# Pairing a minibinder with a Pseudomonas phage tail protein

A leucine near the N terminus of this Pseudomonas phage tail protein was the landmark of the site: it sat on a strand whose backbone could pair with a binder, and several binder side chains gathered around it. Every structure here was computed, and every verdict on binding came from a prediction rather than a measurement.

The target sequence: MSAGTLIELDSEILKKGPFASGTVKSTIESRPDFESTRVIFRRISDSAIQIIGIMNDRHWEFIFKDNLTLGKYNIGAPEINNFIYVQTVQHDPDYDHVFIADPGSGGITVIKVDFVKGELEFDFKCTVTREGFPGTTTKTEGKVAVSGMQQTRQHPVHK

The 65-residue starting binder: LYNDGKYLIFLLEFDDGTLITVIVSKKGIVSFYNSHAKKIDSDSEEYKELYKIFIKLYEEMKKRQ

Folding the sequences together gives this model.
């Protein structure tokens, strides 16, 4: 069973959308607060839903399985896939800083979810660690409320 | 692996429902995180297998563009 499907974040979607409605807000310890109303909320495969909150050269990305229900989920639960904070560091133009949520460091509380109506609301609290730099860890917490989910499917094959 | 000066993020989805997060740094270093958000050791046999799968799929994806 080695065959899989590869889904890439298209950098054009971060710039051009289509955008949904809502907010992604967080505190990130020792960094300026994050607050975005420029959000992407879409289905990216038969089972996966993506949310991105964009604030200048910073963004949060969340990917969940579409079987997500109300209640609490730990970071590391199979329903939570990407839980990533990204920040471009201007004095280091060769690197974006990519932070991955640490398994067991916290979780989310799903307050509202209806992927047929295209609505999702959750709170989160966890630590994130910079990819490639295991000593660079920071505490985060936040709130996400989005609606207007786009039904974007994986693109058909090109030659 | 070309990165266009930015990191890249992929989702690798298998037929059994397994989801793997793939992160490619600006320098082309590939990292995999399993479905429990644990990083897969780059020295492991699992990493080597995933790397072959990812590169094959990535190259096929680029040919379609």
């Amino acid at each position: 069973m080695s065959a899989g499907t590869l889904i890439e974040l298209d950098s054009e979607i971060l710039k051009k959308g289509p955008f949904a409605s809502g907010t992604v807000k967080s505190t990130i310890e020792s960094r300026p607060d994050f607050e975005s109303t420029r959000v992407i909320f879409r289905r990216i495969s038969d089972s996966a839903i993506q949310i991105i909150g964009i604030m200048n050269d910073r963004h949060w990305e969340f990917i969940f399985k579409d079987n997500l229900t109300l209640g609490k989920y730990n970071i590391g639960a199979p329903e939570i896939n990407n839980f990533i904070y990204v920040q471009t560091v201007q004095h280091d133009p060769d690197y974006d800083h990519v932070f991955i949520a640490d398994p067991g460091s916290g979780g989310i509380t799903v307050i509202k979810v209806d992927f047929v109506k295209g609505e999702l609301e959750f709170d989160f609290k966890c630590t994130v660690t910079r990819e490639g730099f295991p000593g660079t860890t920071t505490k985060t917490e936040g709130k996400v409320a989005v609606s207007g989910m786009q039904q974007t499917r994986q693109h058909p094959v090109h030659k | 692996l070309y990165n266009d000066g930015k990191y890249l993020i992929f989702l690798l989805e298998f037929d059994d429902g397994t989801l793997i997060t793939v992160i490619v740094s600006k320098k082309g270093i590939v990292s995999f995180y399993n479905s429990h958000a644990k990083k897969i050791d780059s020295d492991s046999e699992e990493y080597k297998e995933l790397y072959k799968i990812f590169i094959k799929l990535y190259e096929e994806m680029k040919k379609r563009q």

The binder's first strand paired with the target's backbone at Thr5, Ile7 and Leu9, while its helix covered that leucine, target Leu6. Its second and third strands reached across to the target's Asn82, Ile100 and Glu131. Each candidate was built on the best design so far, the reference, and compared with it. All swaps were in the binder.

## 1. Positions 35 and 54

With serine 35 to aspartate and phenylalanine 54 to aspartate, the candidate was predicted to match the reference. Loop residue 35 only grazed target Gly76 to Pro78 in either form. In the helix, Asp54 gave up most of the phenylalanine's packing against target Leu6, which was apparently dispensable here. Neither swap was kept.

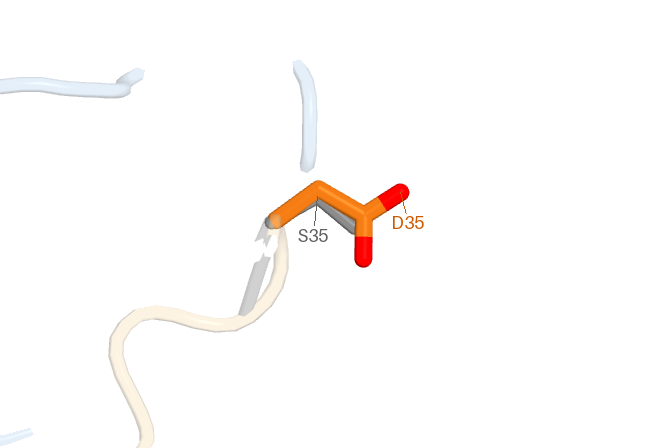
Serine 35 to aspartate, with no target residue near enough to draw; close-ups show old side chains in gray, new ones in orange and target residues in blue. Throughout, dashed lines are the polar contacts of just the one model drawn; the description keeps to bonds found in a majority of the models.

## 2. Positions 13 and 21

Glutamate 13 to histidine with threonine 21 to leucine looked like a wash in silico. On the first strand, His13 preserved the hydrogen bonds to target Ser45 and Ser47, suggesting that a negative charge was not required. On the second, Leu21 still rested against target Asn82 but could not hydrogen-bond to it. The reference stayed.

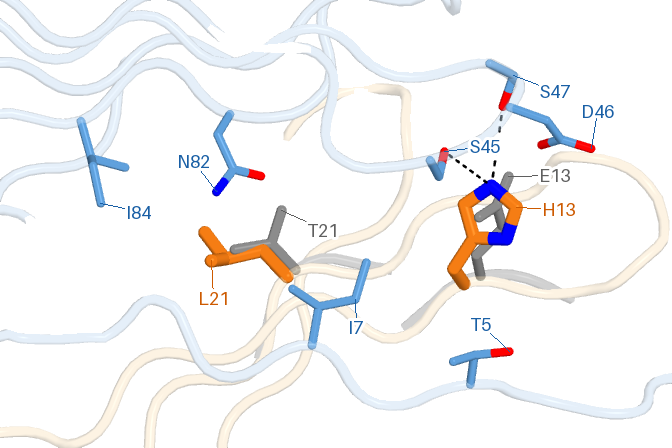
Glutamate 13 to histidine and threonine 21 to leucine, near target Ser45, Ser47 and Asn82.

## 3. Position 9

Swapping isoleucine 9 to phenylalanine boosted predicted binding. This first-strand residue kept its backbone bond to target Leu9 and its packing against Leu9 and Ile84, and the ring now reached the target's Val98 too. Fuller coverage of that hydrophobic patch was the likely reason, and the candidate became the reference.

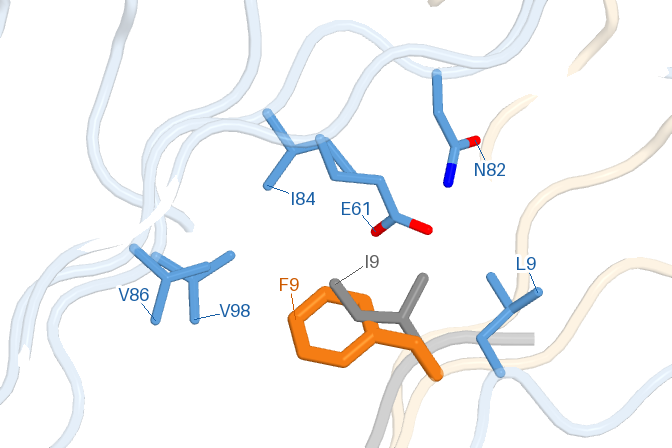
Isoleucine 9 to phenylalanine, among target Leu9, Ile84, Val86 and Val98.

## 4. Positions 11, 20, 21 and 57

For leucine 11 to tyrosine, isoleucine 20 to threonine, threonine 21 to histidine and leucine 57 to serine, predicted binding got much worse. First-strand Tyr11 added contacts with target Ile44 and Glu61, and His21 reached target Ile84 but lost a hydrogen bond to Asn81. Thr20 drifted out of contact, and helix residue Ser57 let go of target Gly4. No single swap could be blamed, and all were dropped.

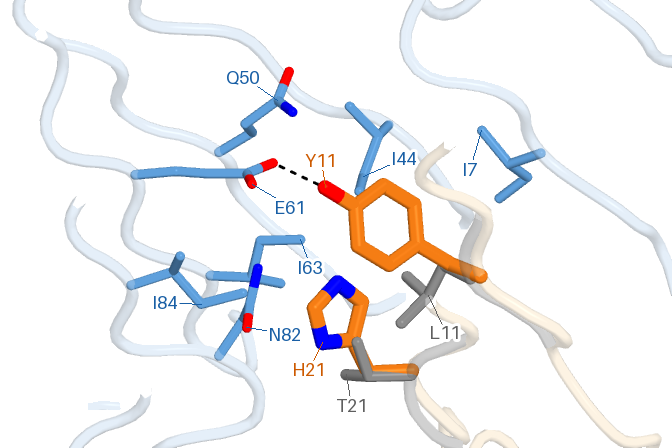
Leucine 11 to tyrosine and threonine 21 to histidine, with target Ile7, Ile44, Glu61, Asn82 and Ile84.

## 5. Positions 19, 26, 33 and 58

Given leucine 19 to tryptophan, lysine 26 to valine, tyrosine 33 to arginine and tyrosine 58 to leucine, the reference remained by far the better predicted binder. The binder shifted on the target. Trp19 left target Lys65 and Asn81 for Ile44 and Ile63, while Arg33 left Ile100 and Glu131 for His59 and Glu61. Val26 lost contact and Leu58 stayed marginal. Phe9 also came off target Ile84 and Val98, a loss that probably contributed.

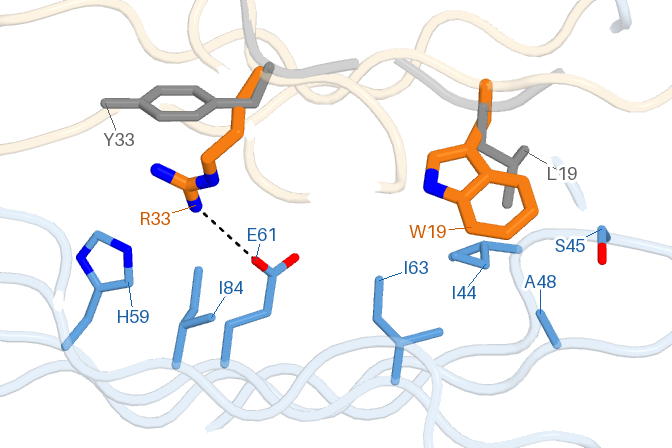
Leucine 19 to tryptophan and tyrosine 33 to arginine near target Ile44, His59, Glu61 and Ile63, with the old binder overlaid on the new pose.

## 6. Positions 26 and 61

Modelled together, lysine 26 to proline and methionine 61 to leucine looked like an upgrade. Both residues actually touched less: Pro26 only brushed target Asp94, and Leu61 kept target Glu8 but lost Leu6. Elsewhere, binder Lys62 gained a salt bridge to target Glu8, and binder Tyr33 a hydrogen bond to target Glu131. Proline may have stiffened its loop and leucine suits a helix, but their effects could not be separated. Both were carried forward.

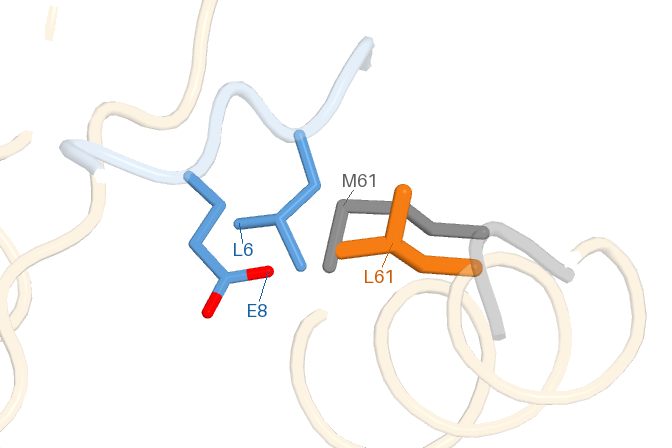
Methionine 61 to leucine, beside target Leu6 and Glu8.

## 7. Position 37

Swapping alanine 37 to glycine did not alter predicted binding. Removing the methyl group loosened this loop's contact with target Pro103, which seemed to matter little. The reference kept its alanine.

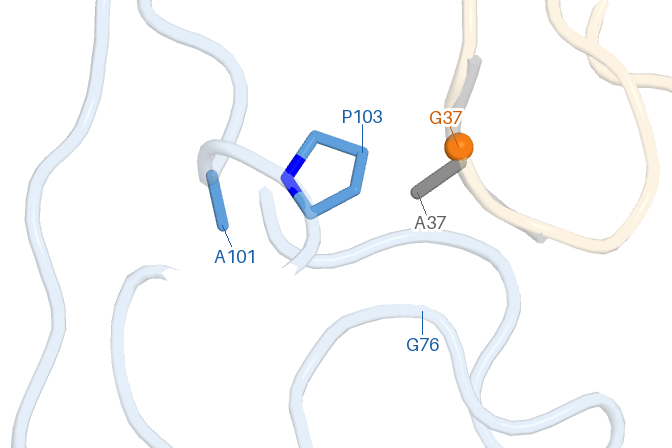
Alanine 37 to glycine, near target Gly76, Ala101 and Pro103.

## 8. Positions 11 and 13

With leucine 11 to serine and glutamate 13 to serine, predicted binding got worse. The backbone pairing survived, but Ser11 no longer packed against target Ile7, and Ser13 fell short of target Ser45 and Ser47. Strand pairing apparently needed support from the side chains, though either swap could have carried the cost. Both were discarded.

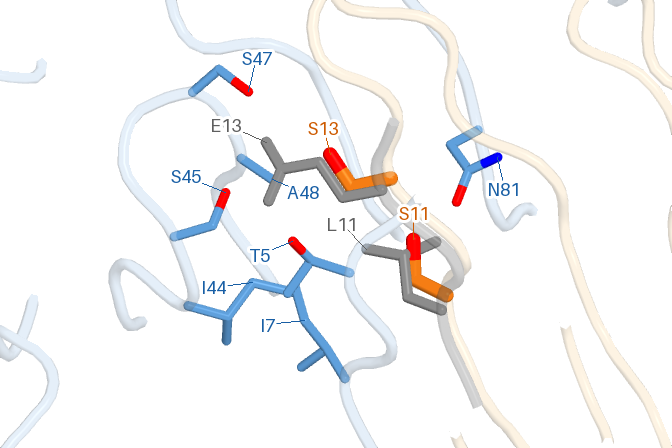
Leucine 11 and glutamate 13, each changed to serine, with target Thr5, Ile7, Ser45 and Ser47.

## 9. Positions 14, 26, 57 and 61

A candidate carrying phenylalanine 14 to valine, proline 26 to alanine, leucine 57 to phenylalanine and leucine 61 to phenylalanine was predicted to fall far behind the reference. Val14 and Phe57 both moved from target Gly4 to Ala3, while Ala26 lay against target Asp94 and Phe61 against Glu8. Binder Glu13 lost its bonds to target Ser45 and Ser47, perhaps because the bulkier helix disturbed the neighbouring strand. Nothing was kept.

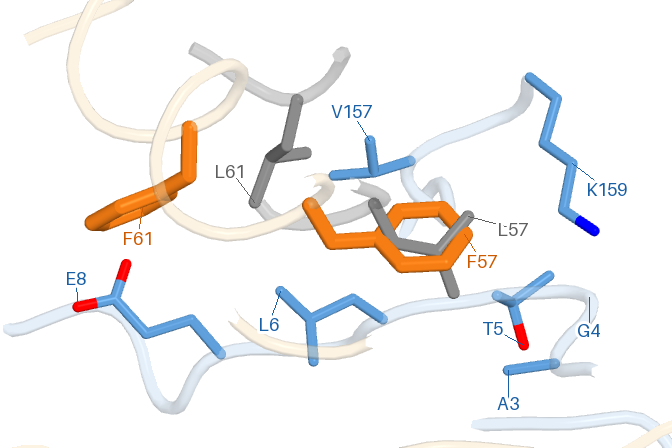
Leucines 57 and 61, each changed to phenylalanine, along target Ala3, Gly4, Leu6, Glu8 and Lys159.

## 10. Positions 12 and 39

Leucine 12 to phenylalanine with lysine 39 to arginine looked like a downgrade in silico. Phe12 still packed against target Leu6, and Arg39 still formed the salt bridge with target Glu131, so their own contacts did not explain it. Binder Leu57 did slip off target Gly4, possibly a sign of crowding between strand and helix. The reference stood.

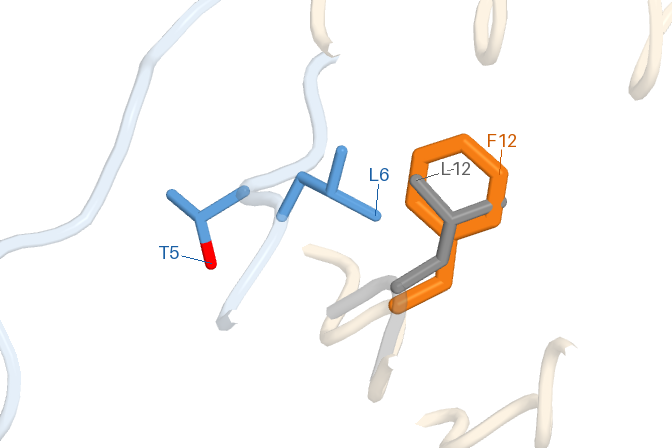
Leucine 12 to phenylalanine, next to target Thr5 and Leu6.

## 11. Position 11

Swapping leucine 11 to phenylalanine impaired predicted binding. The ring kept target Ile7 and added Ile44, Ala48, Ile63 and Asn81, yet binder Lys38 lost target Pro103 and binder Leu61 lost target Glu8. I would infer that the ring, like the earlier tyrosine, was too bulky to let the rest of the binder settle. Leucine stayed.

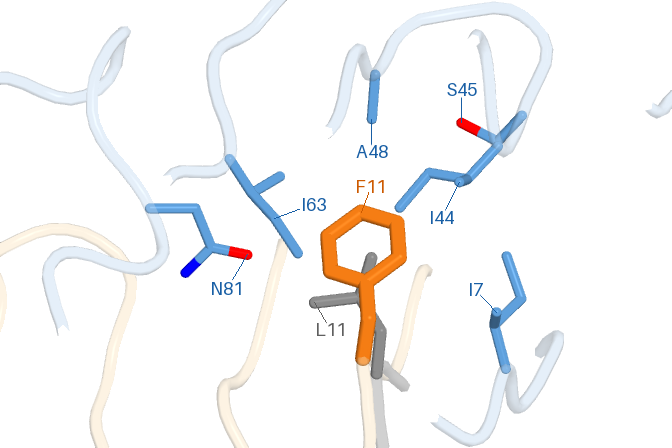
Leucine 11 to phenylalanine, among target Ile7, Ile44, Ala48, Ile63 and Asn81.

## 12. Positions 58 and 64

As for tyrosine 58 to valine with arginine 64 to leucine, predicted binding got worse. Both helix positions were peripheral: residue 58 skimmed target Leu6 before and after, and Leu64 lost only a faint touch on target Val157. Valine is a poor helix former, and neighbouring Leu61 came off target Glu8, so the cost may have been indirect. Neither swap was retained.

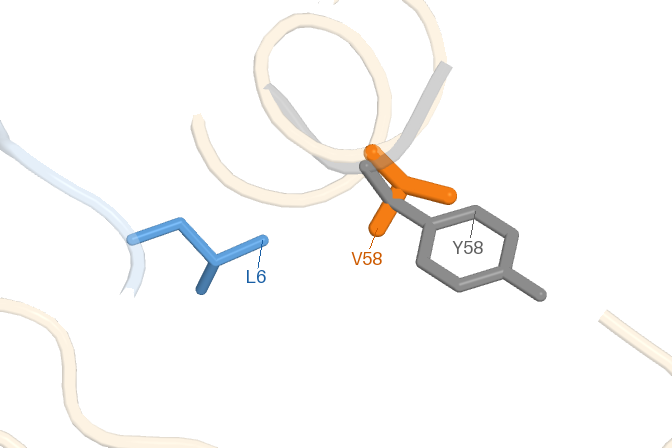
Tyrosine 58 to valine, beside target Leu6.

## 13. Positions 1, 14, 57 and 58

Against leucine 1 to glutamate, phenylalanine 14 to asparagine, leucine 57 to phenylalanine and tyrosine 58 to arginine, the reference was still the better predicted binder. Glu1 stayed clear of the target, Arg58 remained marginal, and Phe57 added target Thr5. Asn14 traded target Met1 and Gly4 for Ser2 and Ala3. A polar residue there may have sat poorly between strand and helix, but the contacts singled out no cause.

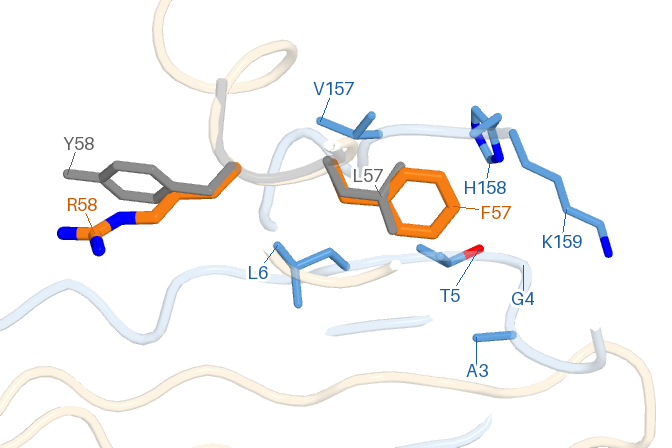
Leucine 57 to phenylalanine and tyrosine 58 to arginine, near target Gly4, Thr5 and Leu6.

## 14. Positions 4, 7, 39 and 57

Aspartate 4 to glutamate, tyrosine 7 to glutamine, lysine 39 to serine and leucine 57 to isoleucine together looked like a large downgrade in the model. Residue 4 never engaged the target. Gln7 hydrogen-bonded to the backbone of target Asp96 but lost Val98, Ser39 abandoned the salt bridge to Glu131, and Ile57 left Gly4 for His158 and Lys159. With Phe9 also off target Ile84, weakened hydrophobic cover and a lost charge pair were both plausible causes. All were dropped.

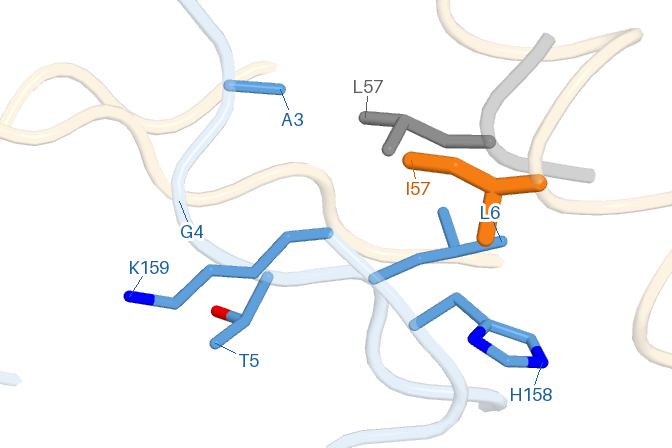
Leucine 57 to isoleucine, with target Gly4, Leu6, His158 and Lys159.

## 15. Position 31

Swapping serine 31 to alanine left predicted binding unchanged. The third strand lost this hydrogen bond to target Glu131, perhaps cheaply because binder Tyr33 and Lys39 also engaged that carboxylate. The reference kept its serine.

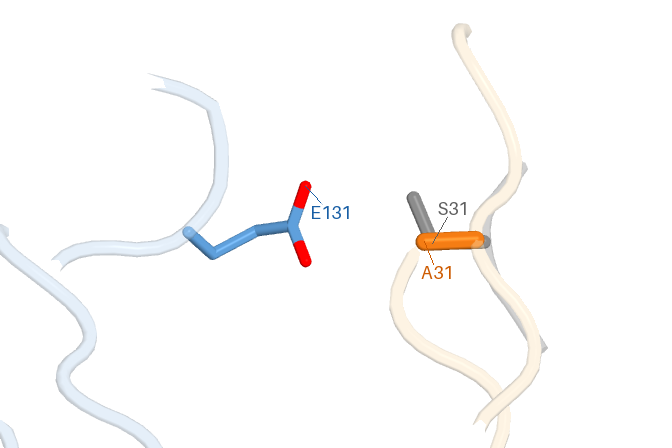
Serine 31 to alanine, facing target Glu131.

## 16. Positions 14, 19, 37 and 38

With phenylalanine 14 to leucine, leucine 19 to phenylalanine, alanine 37 to glycine and lysine 38 to glutamate, predicted binding got better. Second-strand Phe19 kept target Lys65 and Asn81 and extended to Ser47, Ala48 and Ile63. Leu14 eased away from the target's N terminus, and Gly37 and Glu38 only brushed target Pro103. Since the glycine alone had been neutral, Phe19 was the most plausible contributor, though it was never tested singly. All four entered the reference.

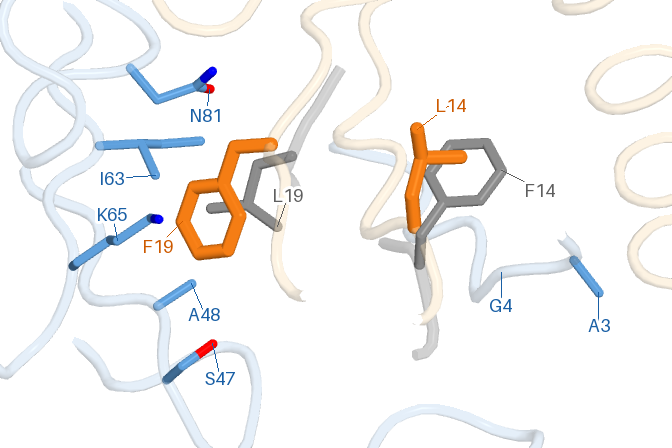
Leucine 19 to phenylalanine and phenylalanine 14 to leucine, with target Ala3, Gly4, Ala48, Ile63, Lys65 and Asn81.

## 17. Positions 17, 21, 39 and 57

With glycine 17 to glutamate, threonine 21 to tyrosine, lysine 39 to arginine and leucine 57 to tryptophan, the candidate was predicted to trail the reference badly. The binder moved. Tyr21 spread onto target Leu9 and Ile84, possibly competing with Phe9, which lost Ile84, and Trp57 added target Thr5. Glu17 lost the glycine's backbone bond to target Lys65, Arg39 hardly reached Glu131, and binder Asp15 came unpaired from target Ala3. The added bulk may have forced the shift, and nothing was kept.

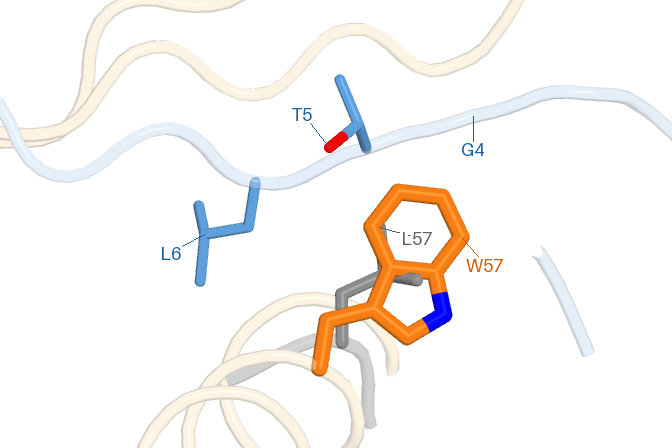
Leucine 57 to tryptophan, over target Gly4, Thr5 and Leu6.

## 18. Positions 11 and 57

Leucine 11 to asparagine with leucine 57 to histidine looked like a severe downgrade in silico. Asn11 hydrogen-bonded to target Asn81 and touched Ile63 but stopped packing against Ile7. His57 kept its packing and added a bond to the backbone of target Gly4. The new bonds probably could not repay the cost of burying polar groups beside hydrophobic target residues. Both leucines stayed.

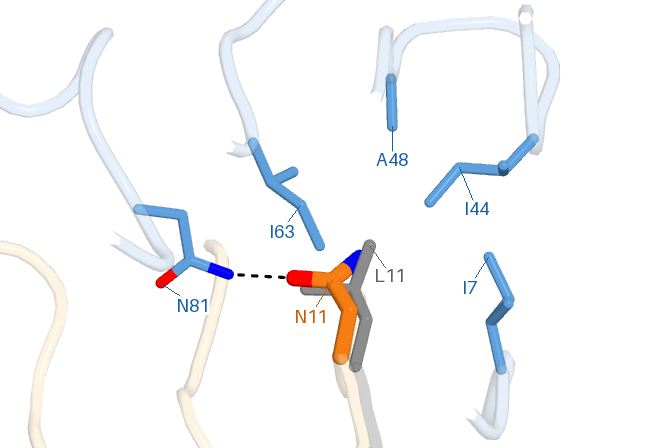
Leucine 11 to asparagine, among target Ile7, Ile44, Ile63 and Asn81.

## 19. Positions 15 and 53

Swapping aspartate 15 to phenylalanine and isoleucine 53 to valine impaired predicted binding. Phe15 kept the aspartate's backbone bond and packing with target Ala3, while Val53 came faintly into contact with target Met1 and Ser2. These contacts did not explain the loss, although aspartate often suits a tight turn better than phenylalanine. Neither was adopted.

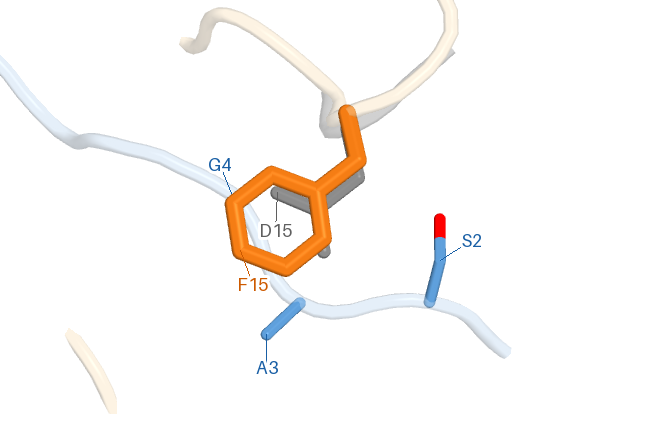
Aspartate 15 to phenylalanine, beside target Ser2, Ala3 and Gly4.

## What this target wanted

The best design was candidate 16, predicted to bind far better than the start, with a confidently modelled interface. It carried Phe9, Leu14, Phe19, Pro26, Gly37, Glu38 and Leu61.

Its sequence: LYNDGKYLFFLLELDDGTFITVIVSPKGIVSFYNSHGEKIDSDSEEYKELYKIFIKLYEELKKRQ

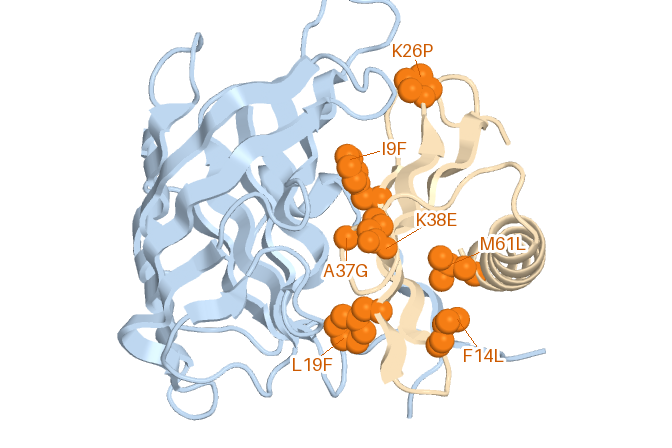
The final complex, with the target in pale blue, the binder in pale orange and side chains that differ from the start as orange spheres.

The predictions favored backbone pairing with the target's N-terminal strand through binder positions 9, 11, 13 and 15, backed by side chains of the right size. The clearest preferences were phenylalanine at 9, covering target Leu9, Ile84 and Val98, and leucine at 11, against target Ile7. With less certainty, they favored phenylalanine at 19, by target Ile63 and Lys65, and a polar residue at 13 long enough to reach target Ser45 and Ser47.

Around that core, the favored design kept leucines at 12 and 57 on target Leu6, a compact residue at 21, tyrosines at 7 and 33, and lysines at 39 and 62 opposite target Glu131 and Glu8. Every candidate that replaced Leu57 did worse, though that swap never came alone. Positions 31 and 37 tolerated trimming. The modelled results argued against aromatic or polar residues at 11, rings at 21, and extra contacts bought by unseating the rest of the binder.